# Fitting a nanobody to a cupin protein

The surface covered by this nanobody combines loops, a short strand and a helix, with charged side chains lying beside hydrophobic ones. It belongs to a cupin type-2 domain-containing protein from Pseudomonadota.

Target sequence: MTKVKDTASLIGDTFNPFPEPYKSILGDSECKGLGDLFGLTQFGVNLEILEPNAQSALRHWHTKSDEFLYLLEGELCLIMDGGEQVMKRGMCVGFPGGVENGHHLVNRSDKQAKFIVIGSRVAGDKAHYPDDDFKWVEASSGNWVACRKDGTRY

Starting nanobody: QVQLVESGGGLVQAGGSLRLSCAASERSFSRYSFGWFRQAPGKEREFVAAIIIMDDDTDYADSVKGRFTISRDNNKNTISLQMNSLKPEDTAVYYCAAARRGPYLELAEEYEHWGQGTQVTVSS

Modelled complex:
Amino acid sequence: MTKVKDTASLIGDTFNPFPEPYKSILGDSECKGLGDLFGLTQFGVNLEILEPNAQSALRHWHTKSDEFLYLLEGELCLIMDGGEQVMKRGMCVGFPGGVENGHHLVNRSDKQAKFIVIGSRVAGDKAHYPDDDFKWVEASSGNWVACRKDGTRY
Amino acid sequence: QVQLVESGGGLVQAGGSLRLSCAASERSFSRYSFGWFRQAPGKEREFVAAIIIMDDDTDYADSVKGRFTISRDNNKNTISLQMNSLKPEDTAVYYCAAARRGPYLELAEEYEHWGQGTQVTVSS
Repeated sequence: MTKVKDTASLIGDTFNPFPEPYKSILGDSECKGLGDLFGLTQFGVNLEILEPNAQSALRHWHTKSDEFLYLLEGELCLIMDGGEQVMKRGMCVGFPGGVENGHHLVNRSDKQAKFIVIGSRVAGDKAHYPDDDFKWVEASSGNWVACRKDGTRY
Repeated sequence: QVQLVESGGGLVQAGGSLRLSCAASERSFSRYSFGWFRQAPGKEREFVAAIIIMDDDTDYADSVKGRFTISRDNNKNTISLQMNSLKPEDTAVYYCAAARRGPYLELAEEYEHWGQGTQVTVSS
């Protein structure tokens, strides 16, 4: 029987898979994979908790996957092509797949911030990182490997 | 990718106790659910116990309820199976397994990563 869960009691993942220098730049965060908890396969639902000075990701856009963000607590700076906007509790934003608007959230406050991110899982999707010499490359094992844009591994 | 290595198997007398351990190699340990399965010679692999992603919720096969306890240590990246009141029927190779998702943890096909197994033999 499916059970309702209190997200406050769940223990998330603090592991950062990015190589240096990006690991240090991204700072400290915790991710609770709520979609995976319930076996959802068609999209990800993650509760993200960003410490002061942390970033949600390197600034990026997706070729196919839609992304939706909803602020639960605290304050985050949304950085996009064309500028920045402050997001506070209750604010939301969406990024359709295929639209080349690199985006991410940065916690410039002195307190934790929390948000939900929902992302569709579309075969053949790729993330592009406009500011960084970085891309993910899928290995034959199915694992994703951190590479420079010329294909060399970090 | 998670690599899983079981340890702690051995020979034990009926009524005794044994603690199995499963070491995971990946640092994204908290993103997985874990299960223990067992297989006796000539029999189908069967579910023993599971612990769900991000939570201490557990599930057990009826045959081991009250005798076995699964636990997880996120700091050491280990999963344990404490087996008490062992019976000869518990004799099997025990496998640790990892899955990225809940909630159908009694189903072996939900698990993407498997250990090589550790033998448990319970003598009369």

Residues are numbered sequentially along each chain, not by an antibody scheme. Of the binder's three recognition loops, CDR1 starts beside target Gly12, Asp13 and Phe15. CDR2 reaches from target Lys3 and Lys5 across Leu10 and Ile11 to Leu37, and CDR3 lies near target Asp36 and Gly39.

All structures and outcomes here come from computation, not experiment. Each mutant is built from, and compared with, the working design, meaning the best one so far.

## 1. Position 30

Would asparagine in place of Ser30 count as an affinity-maturing swap? Yes, it is predicted to mature affinity, and it enters the working design.

In CDR1, the serine forms a hydrogen bond to the backbone of target Gly12. Asparagine keeps that bond and also rests against the glycine. The closer fit may explain the gain, which comes even though binder Gln1 stops packing against target Asn143.

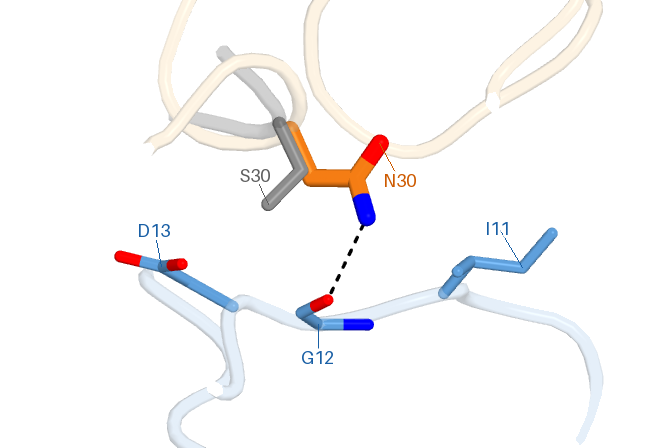
Asparagine in place of Ser30, with the old side chain gray, the new one orange, and target Ile11, Gly12 and Asp13 blue. These views use one predicted model apiece and draw its polar contacts as dashes; the text goes by what most predictions agree on, which may be fewer bonds.

## 2. Positions 31 and 102

Do tyrosine in place of Arg31 and proline in place of Gly102 give the target a stronger partner? No, a far weaker one is predicted, and neither swap is kept.

Arg31 in CDR1 forms a salt bridge with target Asp13, while Gly102 in CDR3 shares a backbone hydrogen bond with target Asp36. The mutant cannot be placed reliably on the target. Tyrosine lacks the positive charge, and proline restricts the backbone and has no amide hydrogen, so either could be responsible.

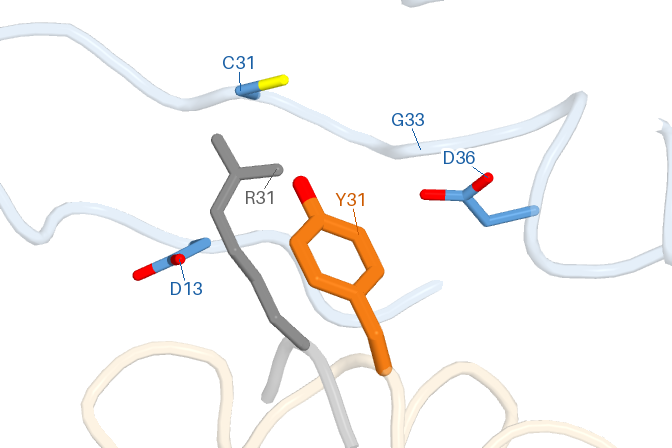
Tyrosine in place of Arg31, with target Asp13, Cys31, Gly33 and Asp36.

## 3. Position 102

Is it true that glutamine in place of Gly102 leaves binding unaffected? No, predicted binding drops, so glycine stays.

The backbone hydrogen bond to target Asp36 survives. Elsewhere, binder Arg101 gains contact with that aspartate, while binder Ile52 loses target Leu37. A side chain at this point in CDR3 may shift how the nanobody sits.

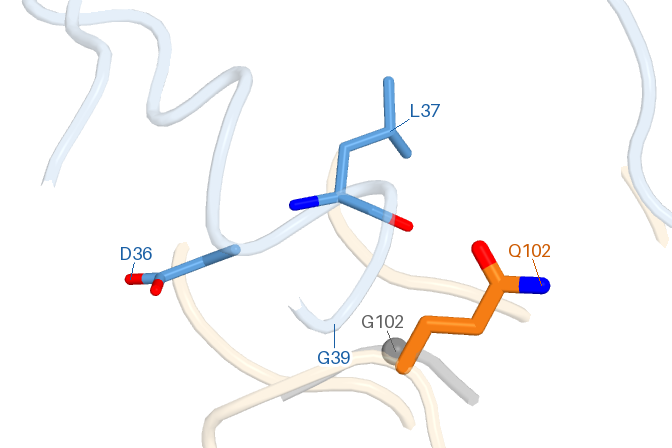
Glutamine in place of Gly102, with target Asp36, Leu37 and Gly39.

## 4. Position 28

True or false: methionine in place of Ser28 makes the nanobody a weaker binder? True, it is computed to be much weaker, and the swap is dropped.

This CDR1 serine forms a hydrogen bond to target Asp13. Methionine is bulkier and has no hydroxyl to offer, which is a plausible cause, although the mutant yields no dependable complex to inspect.

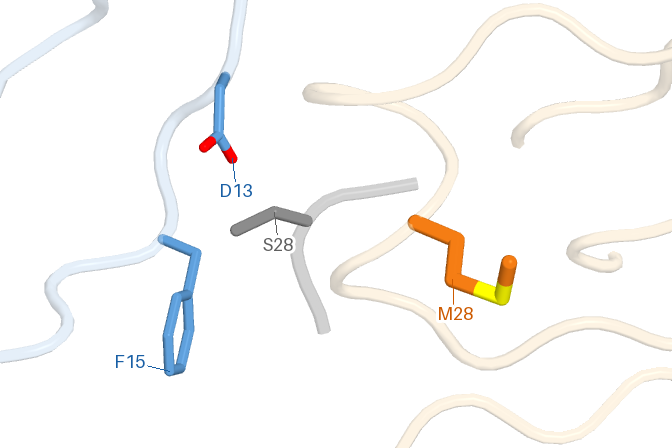
Methionine in place of Ser28, overlaid on the earlier design's pose, with target Asp13 and Phe15.

## 5. Position 57

Would glutamate in place of Asp57 mature affinity? No, predicted affinity stays about flat, and aspartate remains.

Either acid at this CDR2 position forms salt bridges with target Lys3 and Lys5. The longer glutamate also leans on Lys3, without evident benefit. Charge seems to matter more here than reach.

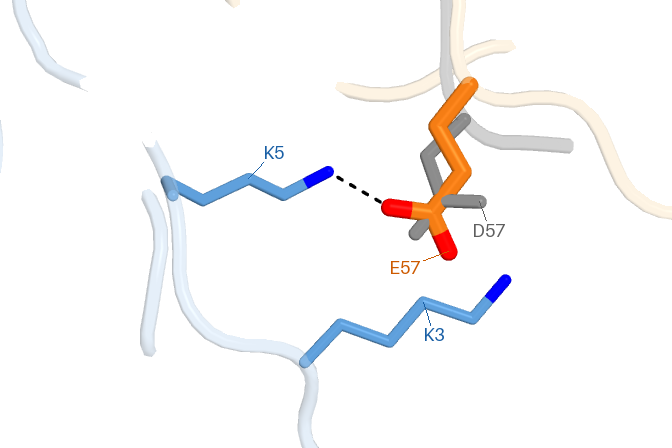
Glutamate in place of Asp57, with target Lys3 and Lys5.

## 6. Positions 104 and 108

Do arginine in place of Tyr104 and glutamate in place of Ala108 make a stronger partner than the working design? Yes, the modelled partner is stronger, and both swaps are carried forward.

Neither CDR3 position has a lasting contact with the target, before or after. The contacts therefore do not explain the gain, and neither swap can be credited alone.

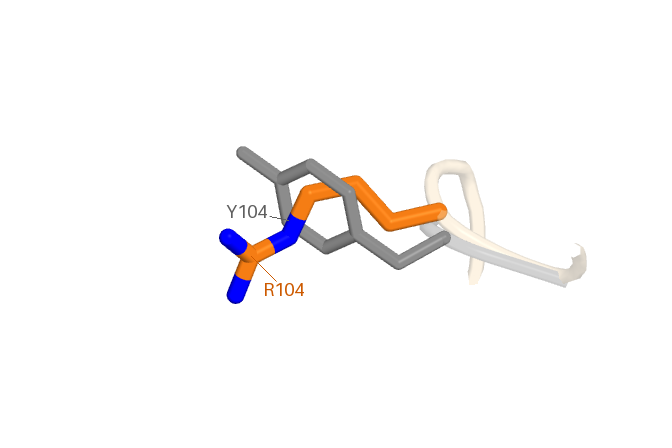
Arginine in place of Tyr104, with no target residue near enough to draw.

## 7. Position 101

Is it true that asparagine in place of Arg101 has no effect on binding? No, binding is predicted to fall sharply, so arginine stays.

Although it lies near the like charge of target Arg121, this CDR3 arginine rests against target Asp36, Gly39 and Thr41 and forms a hydrogen bond to the Leu40 backbone. The shorter asparagine hardly reaches that stretch. Giving up those contacts with nothing in return probably accounts for the fall.

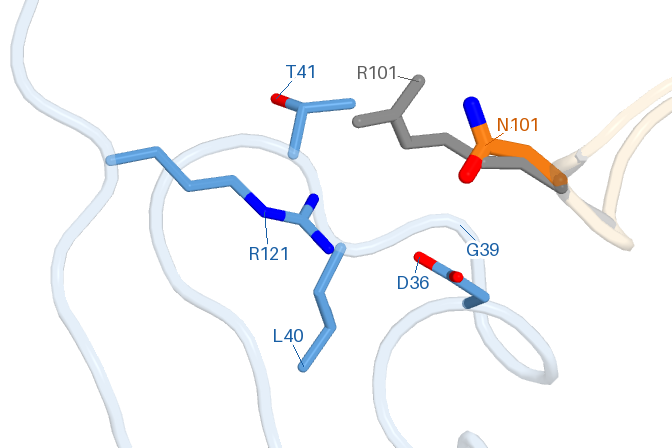
Asparagine in place of Arg101, with target Asp36, Gly39, Leu40, Thr41 and Arg121.

## 8. Positions 55 and 101

True or false: glutamine in place of Asp55, with glutamate in place of Arg101, weakens the binder? True, predicted binding is far weaker, and both swaps are discarded.

Asp55 in CDR2 forms a salt bridge with target Lys5 and touches target Leu10. Glutamine removes its charge. Glutamate at 101 might suit target Arg121, but it could also repel target Asp36. No trustworthy pose emerges, and the two effects cannot be separated.

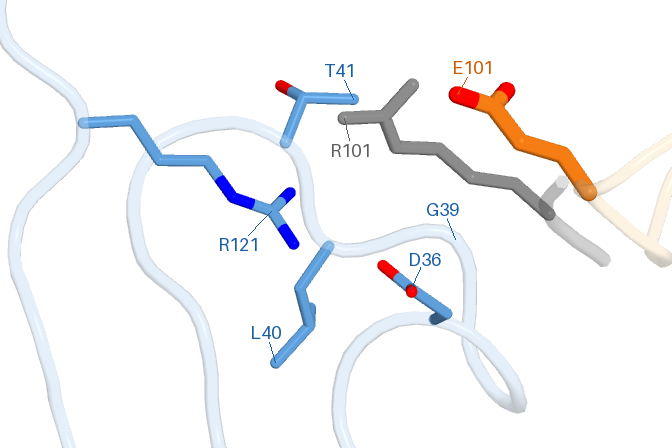
Glutamate in place of Arg101, with target Asp36, Gly39, Leu40, Thr41 and Arg121.

## 9. Position 53

Would leucine in place of Ile53 be considered affinity-maturing? Yes, computed affinity improves, and leucine joins the working design.

Both versions of this CDR2 residue lie against Asp36 and Leu37 on the target's helix, so the contacts alone do not explain the result. Leucine branches farther from the backbone and may fit that surface more comfortably.

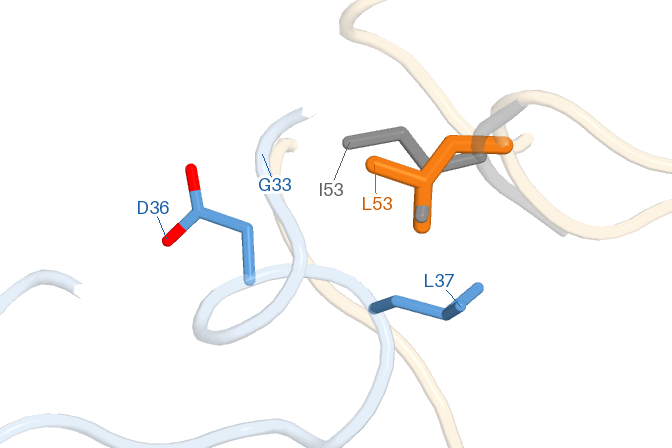
Leucine in place of Ile53, with target Gly33, Asp36 and Leu37.

## 10. Positions 57 and 100

Does the target get a stronger partner with phenylalanine in place of Asp57 and lysine in place of Arg100? No, a much weaker one is expected, and the working design stands.

Phenylalanine gives up the salt bridges to target Lys3 and Lys5 and finds no stable contact instead. In CDR3, Arg100 forms a salt bridge with target Asp36, which the lysine scarcely meets. Binder Pro103 gains contact with target Gly39, but binder Arg101 loses packing with target Asp36, and Gly102 loses a backbone bond to target Gly39. The lost charge pairs are a likely cause, though each swap's share is unknown.

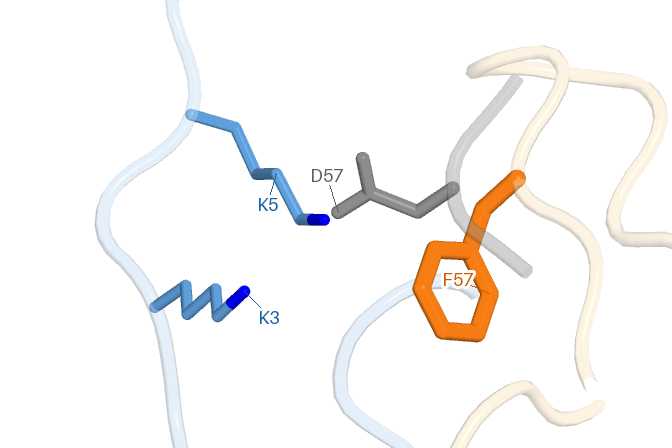
Phenylalanine in place of Asp57, with target Lys3 and Lys5.

## 11. Position 28

Is it true that glycine in place of Ser28 leaves binding as it is? No, modelled binding drops, and serine is retained.

Glycine loses the hydrogen bond and only grazes target Asp13 and Phe15, while binder Asn30 shifts its packing from target Ile11 to Asp13. Since both a larger and a smaller residue fare worse, the serine hydroxyl appears to be what counts.

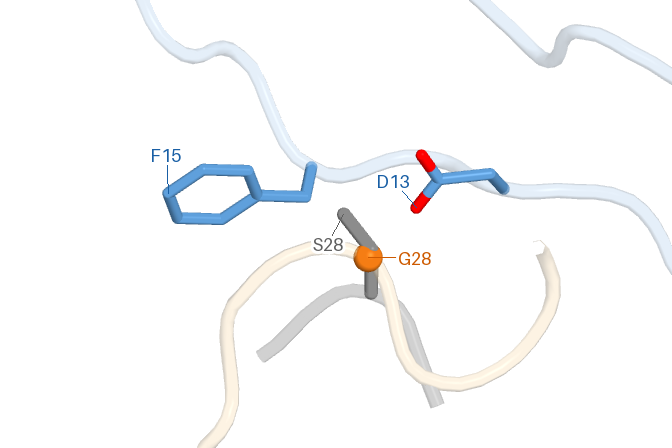
Glycine in place of Ser28, with target Asp13 and Phe15.

## 12. Positions 28 and 52

True or false: glutamate in place of Ser28, with glutamine in place of Ile52, makes a weaker binder? True, it is predicted to be weaker, so neither swap stays.

Glutamate reaches target Phe15 but puts a negative charge beside target Asp13, where serine offers a hydrogen bond. Glutamine in CDR2 keeps isoleucine's contact with target Leu37. Among other shifts, binder Leu53 and Arg101 lose packing with target Asp36. Repulsion at position 28 is a reasonable suspect, but this pair does not isolate it.

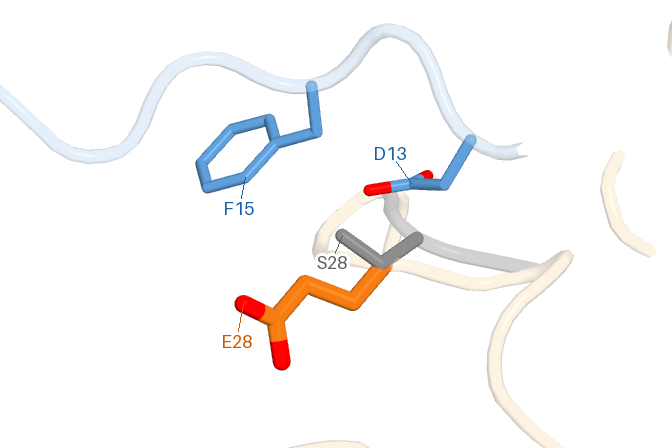
Glutamate in place of Ser28, with target Asp13 and Phe15.

## 13. Position 27

Would lysine in place of Arg27 be an affinity-maturing change? No, computed affinity is essentially level, and arginine remains.

Both CDR1 side chains lie against target Phe15. Each has a long hydrocarbon stem and a positive tip, and the aromatic ring seems to accept either.

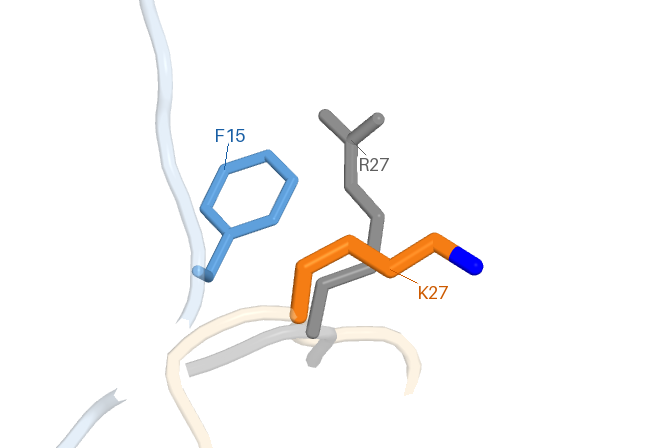
Lysine in place of Arg27, with target Phe15.

## 14. Position 52

Does glutamate in place of Ile52 give the target a stronger partner? No, the prediction is for an equivalent one, so isoleucine stays.

Glutamate maintains contact with target Leu37 and adds a salt bridge to target Lys5, and binder Pro103 meets target Gly39. However, binder Asn30 loses target Ile11, and binder Arg101 loses its packing and salt bridge with target Asp36. The gains and losses may cancel.

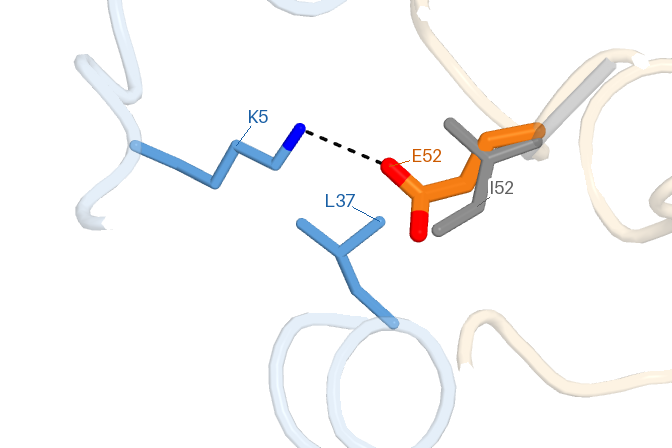
Glutamate in place of Ile52, with target Lys5 and Leu37.

## 15. Positions 53 and 101

Is it true that methionine in place of Leu53, with histidine in place of Arg101, leaves binding unaffected? No, predicted binding rises, and both swaps enter the working design.

Methionine covers target Asp36 and Leu37, as leucine does. Histidine gives up most of arginine's contacts, including the salt bridge to target Asp36, but also ends the close approach to the positive target Arg121. Binder Gly102 trades a backbone hydrogen bond with target Gly39 for one with Leu37, and binder Pro103 settles against Gly39.

Relief of repulsion alone is an unlikely explanation, because asparagine at 101 also removes the charge and fares badly. The resettled CDR3, the flexible methionine or both may make the difference.

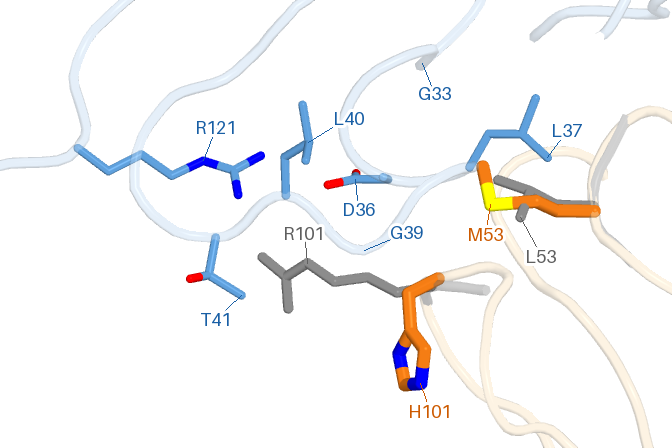
Histidine in place of Arg101 and methionine in place of Leu53, with target Gly33, Asp36, Leu37, Gly39, Leu40, Thr41 and Arg121.

## 16. Positions 30 and 55

True or false: tyrosines in place of both Asn30 and Asp55 weaken the binder? True, it is computed to be far weaker, and the mutant is set aside.

Asn30 touches target Ile11 and bonds to the Gly12 backbone, while Asp55 pairs with target Lys5 beside Leu10. The mutant has no reliable bound arrangement. Crowding by either ring, or loss of the salt bridge, could be the reason.

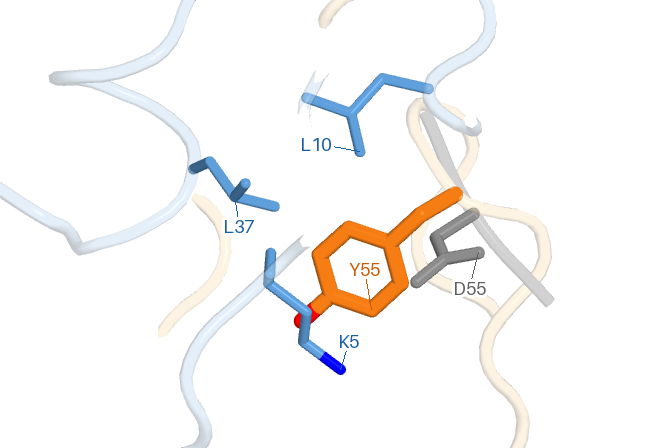
Tyrosine in place of Asp55, with target Lys5, Leu10 and Leu37.

## 17. Position 54

Would serine in place of Met54 mature affinity? No, it erodes predicted affinity, so methionine stays.

This CDR2 methionine nestles among target Leu10, Ile11, Lys32, Gly33 and Leu37. Serine preserves the backbone hydrogen bond with Ile11 and adds a side-chain bond to the same backbone, but its packing shrinks to Leu10. The added bond apparently cannot make up for the lost hydrophobic bulk.

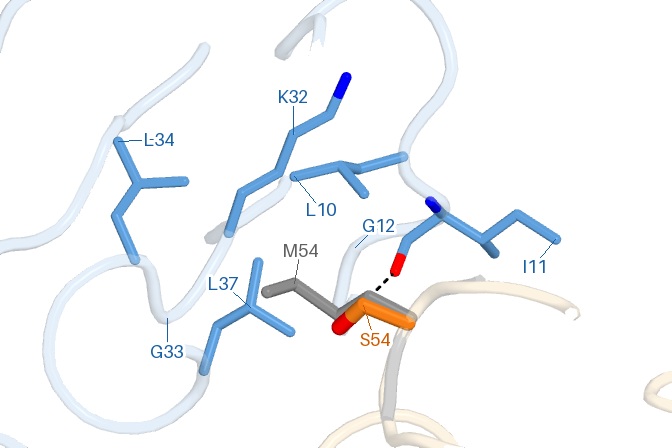
Serine in place of Met54, with target Leu10, Ile11, Gly12, Lys32, Gly33, Leu34 and Leu37.

## 18. Position 55

Does alanine in place of Asp55 make a stronger partner than the working design? No, a far weaker one is predicted, and aspartate is kept.

Alanine loses the salt bridge and makes little contact with target Lys5 or Leu10. Binder Ile52 and Met53 also come away from the target's helix, although binder Arg100 gains a salt bridge to target Asp36. This single swap suggests that Asp55 helps hold the surrounding CDR2 in position.

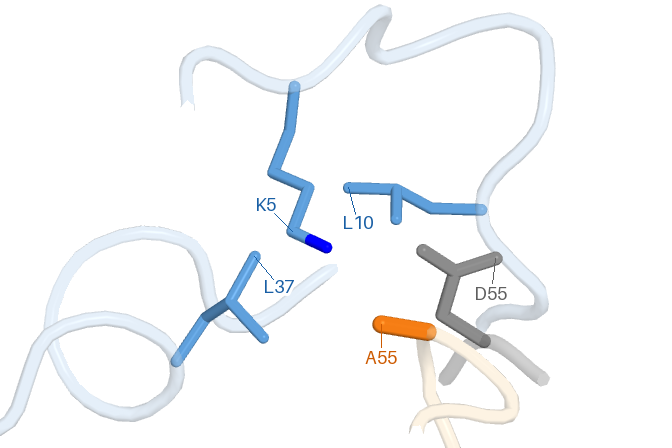
Alanine in place of Asp55, with target Lys5, Leu10 and Leu37.

## The resulting design

The best design overall is mutant 15, predicted to bind far better than the starting nanobody, with a confidently modelled interface. It carries asparagine in place of Ser30, methionine in place of Ile53, histidine in place of Arg101, arginine in place of Tyr104 and glutamate in place of Ala108.

Final sequence: QVQLVESGGGLVQAGGSLRLSCAASERSFNRYSFGWFRQAPGKEREFVAAIIMMDDDTDYADSVKGRFTISRDNNKNTISLQMNSLKPEDTAVYYCAAARHGPRLELEEEYEHWGQGTQVTVSS

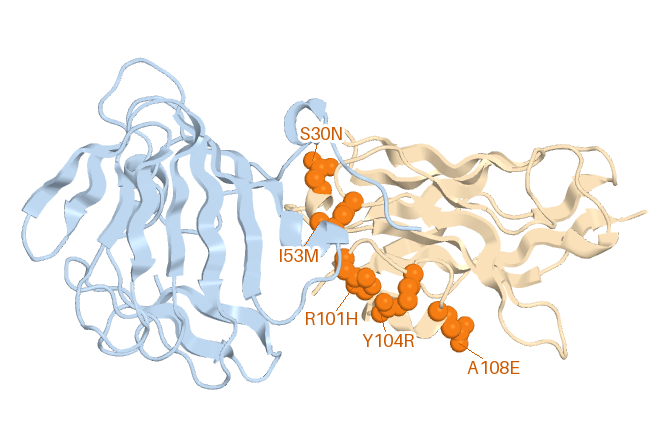
The whole final complex, with the target pale blue, the binder pale orange and the side chains that differ from the start as orange spheres.

## What this target wants from a binder

In CDR2, the predictions favor hydrophobic packing next to negative charge. Met54 fills the space between target Leu10, Ile11 and Leu37, and leucine at 53, or methionine alongside His101, suits the helix. Asp55 and either acid at 57 pair with the target's lysines. Position 52 accepts isoleucine or glutamate.

In CDR1, they favor Ser28 and Arg31 as partners for target Asp13, and Asn30 against the target's Gly12 backbone. Position 27 takes arginine or lysine.

In CDR3, they favor Gly102, bonded through its backbone to the target's helix, with Pro103 against target Phe38 and Gly39. Histidine at 101 is supported only together with Met53, and Arg104 and Glu108 only as a pair.

The predictions argue against replacing Ser28 or Gly102, shrinking Met54, removing the charge at 55 or putting asparagine at 101. Aromatic residues at 30, 31, 55 or 57 and glutamate at 101 also call for caution, although each appears only in a double mutant.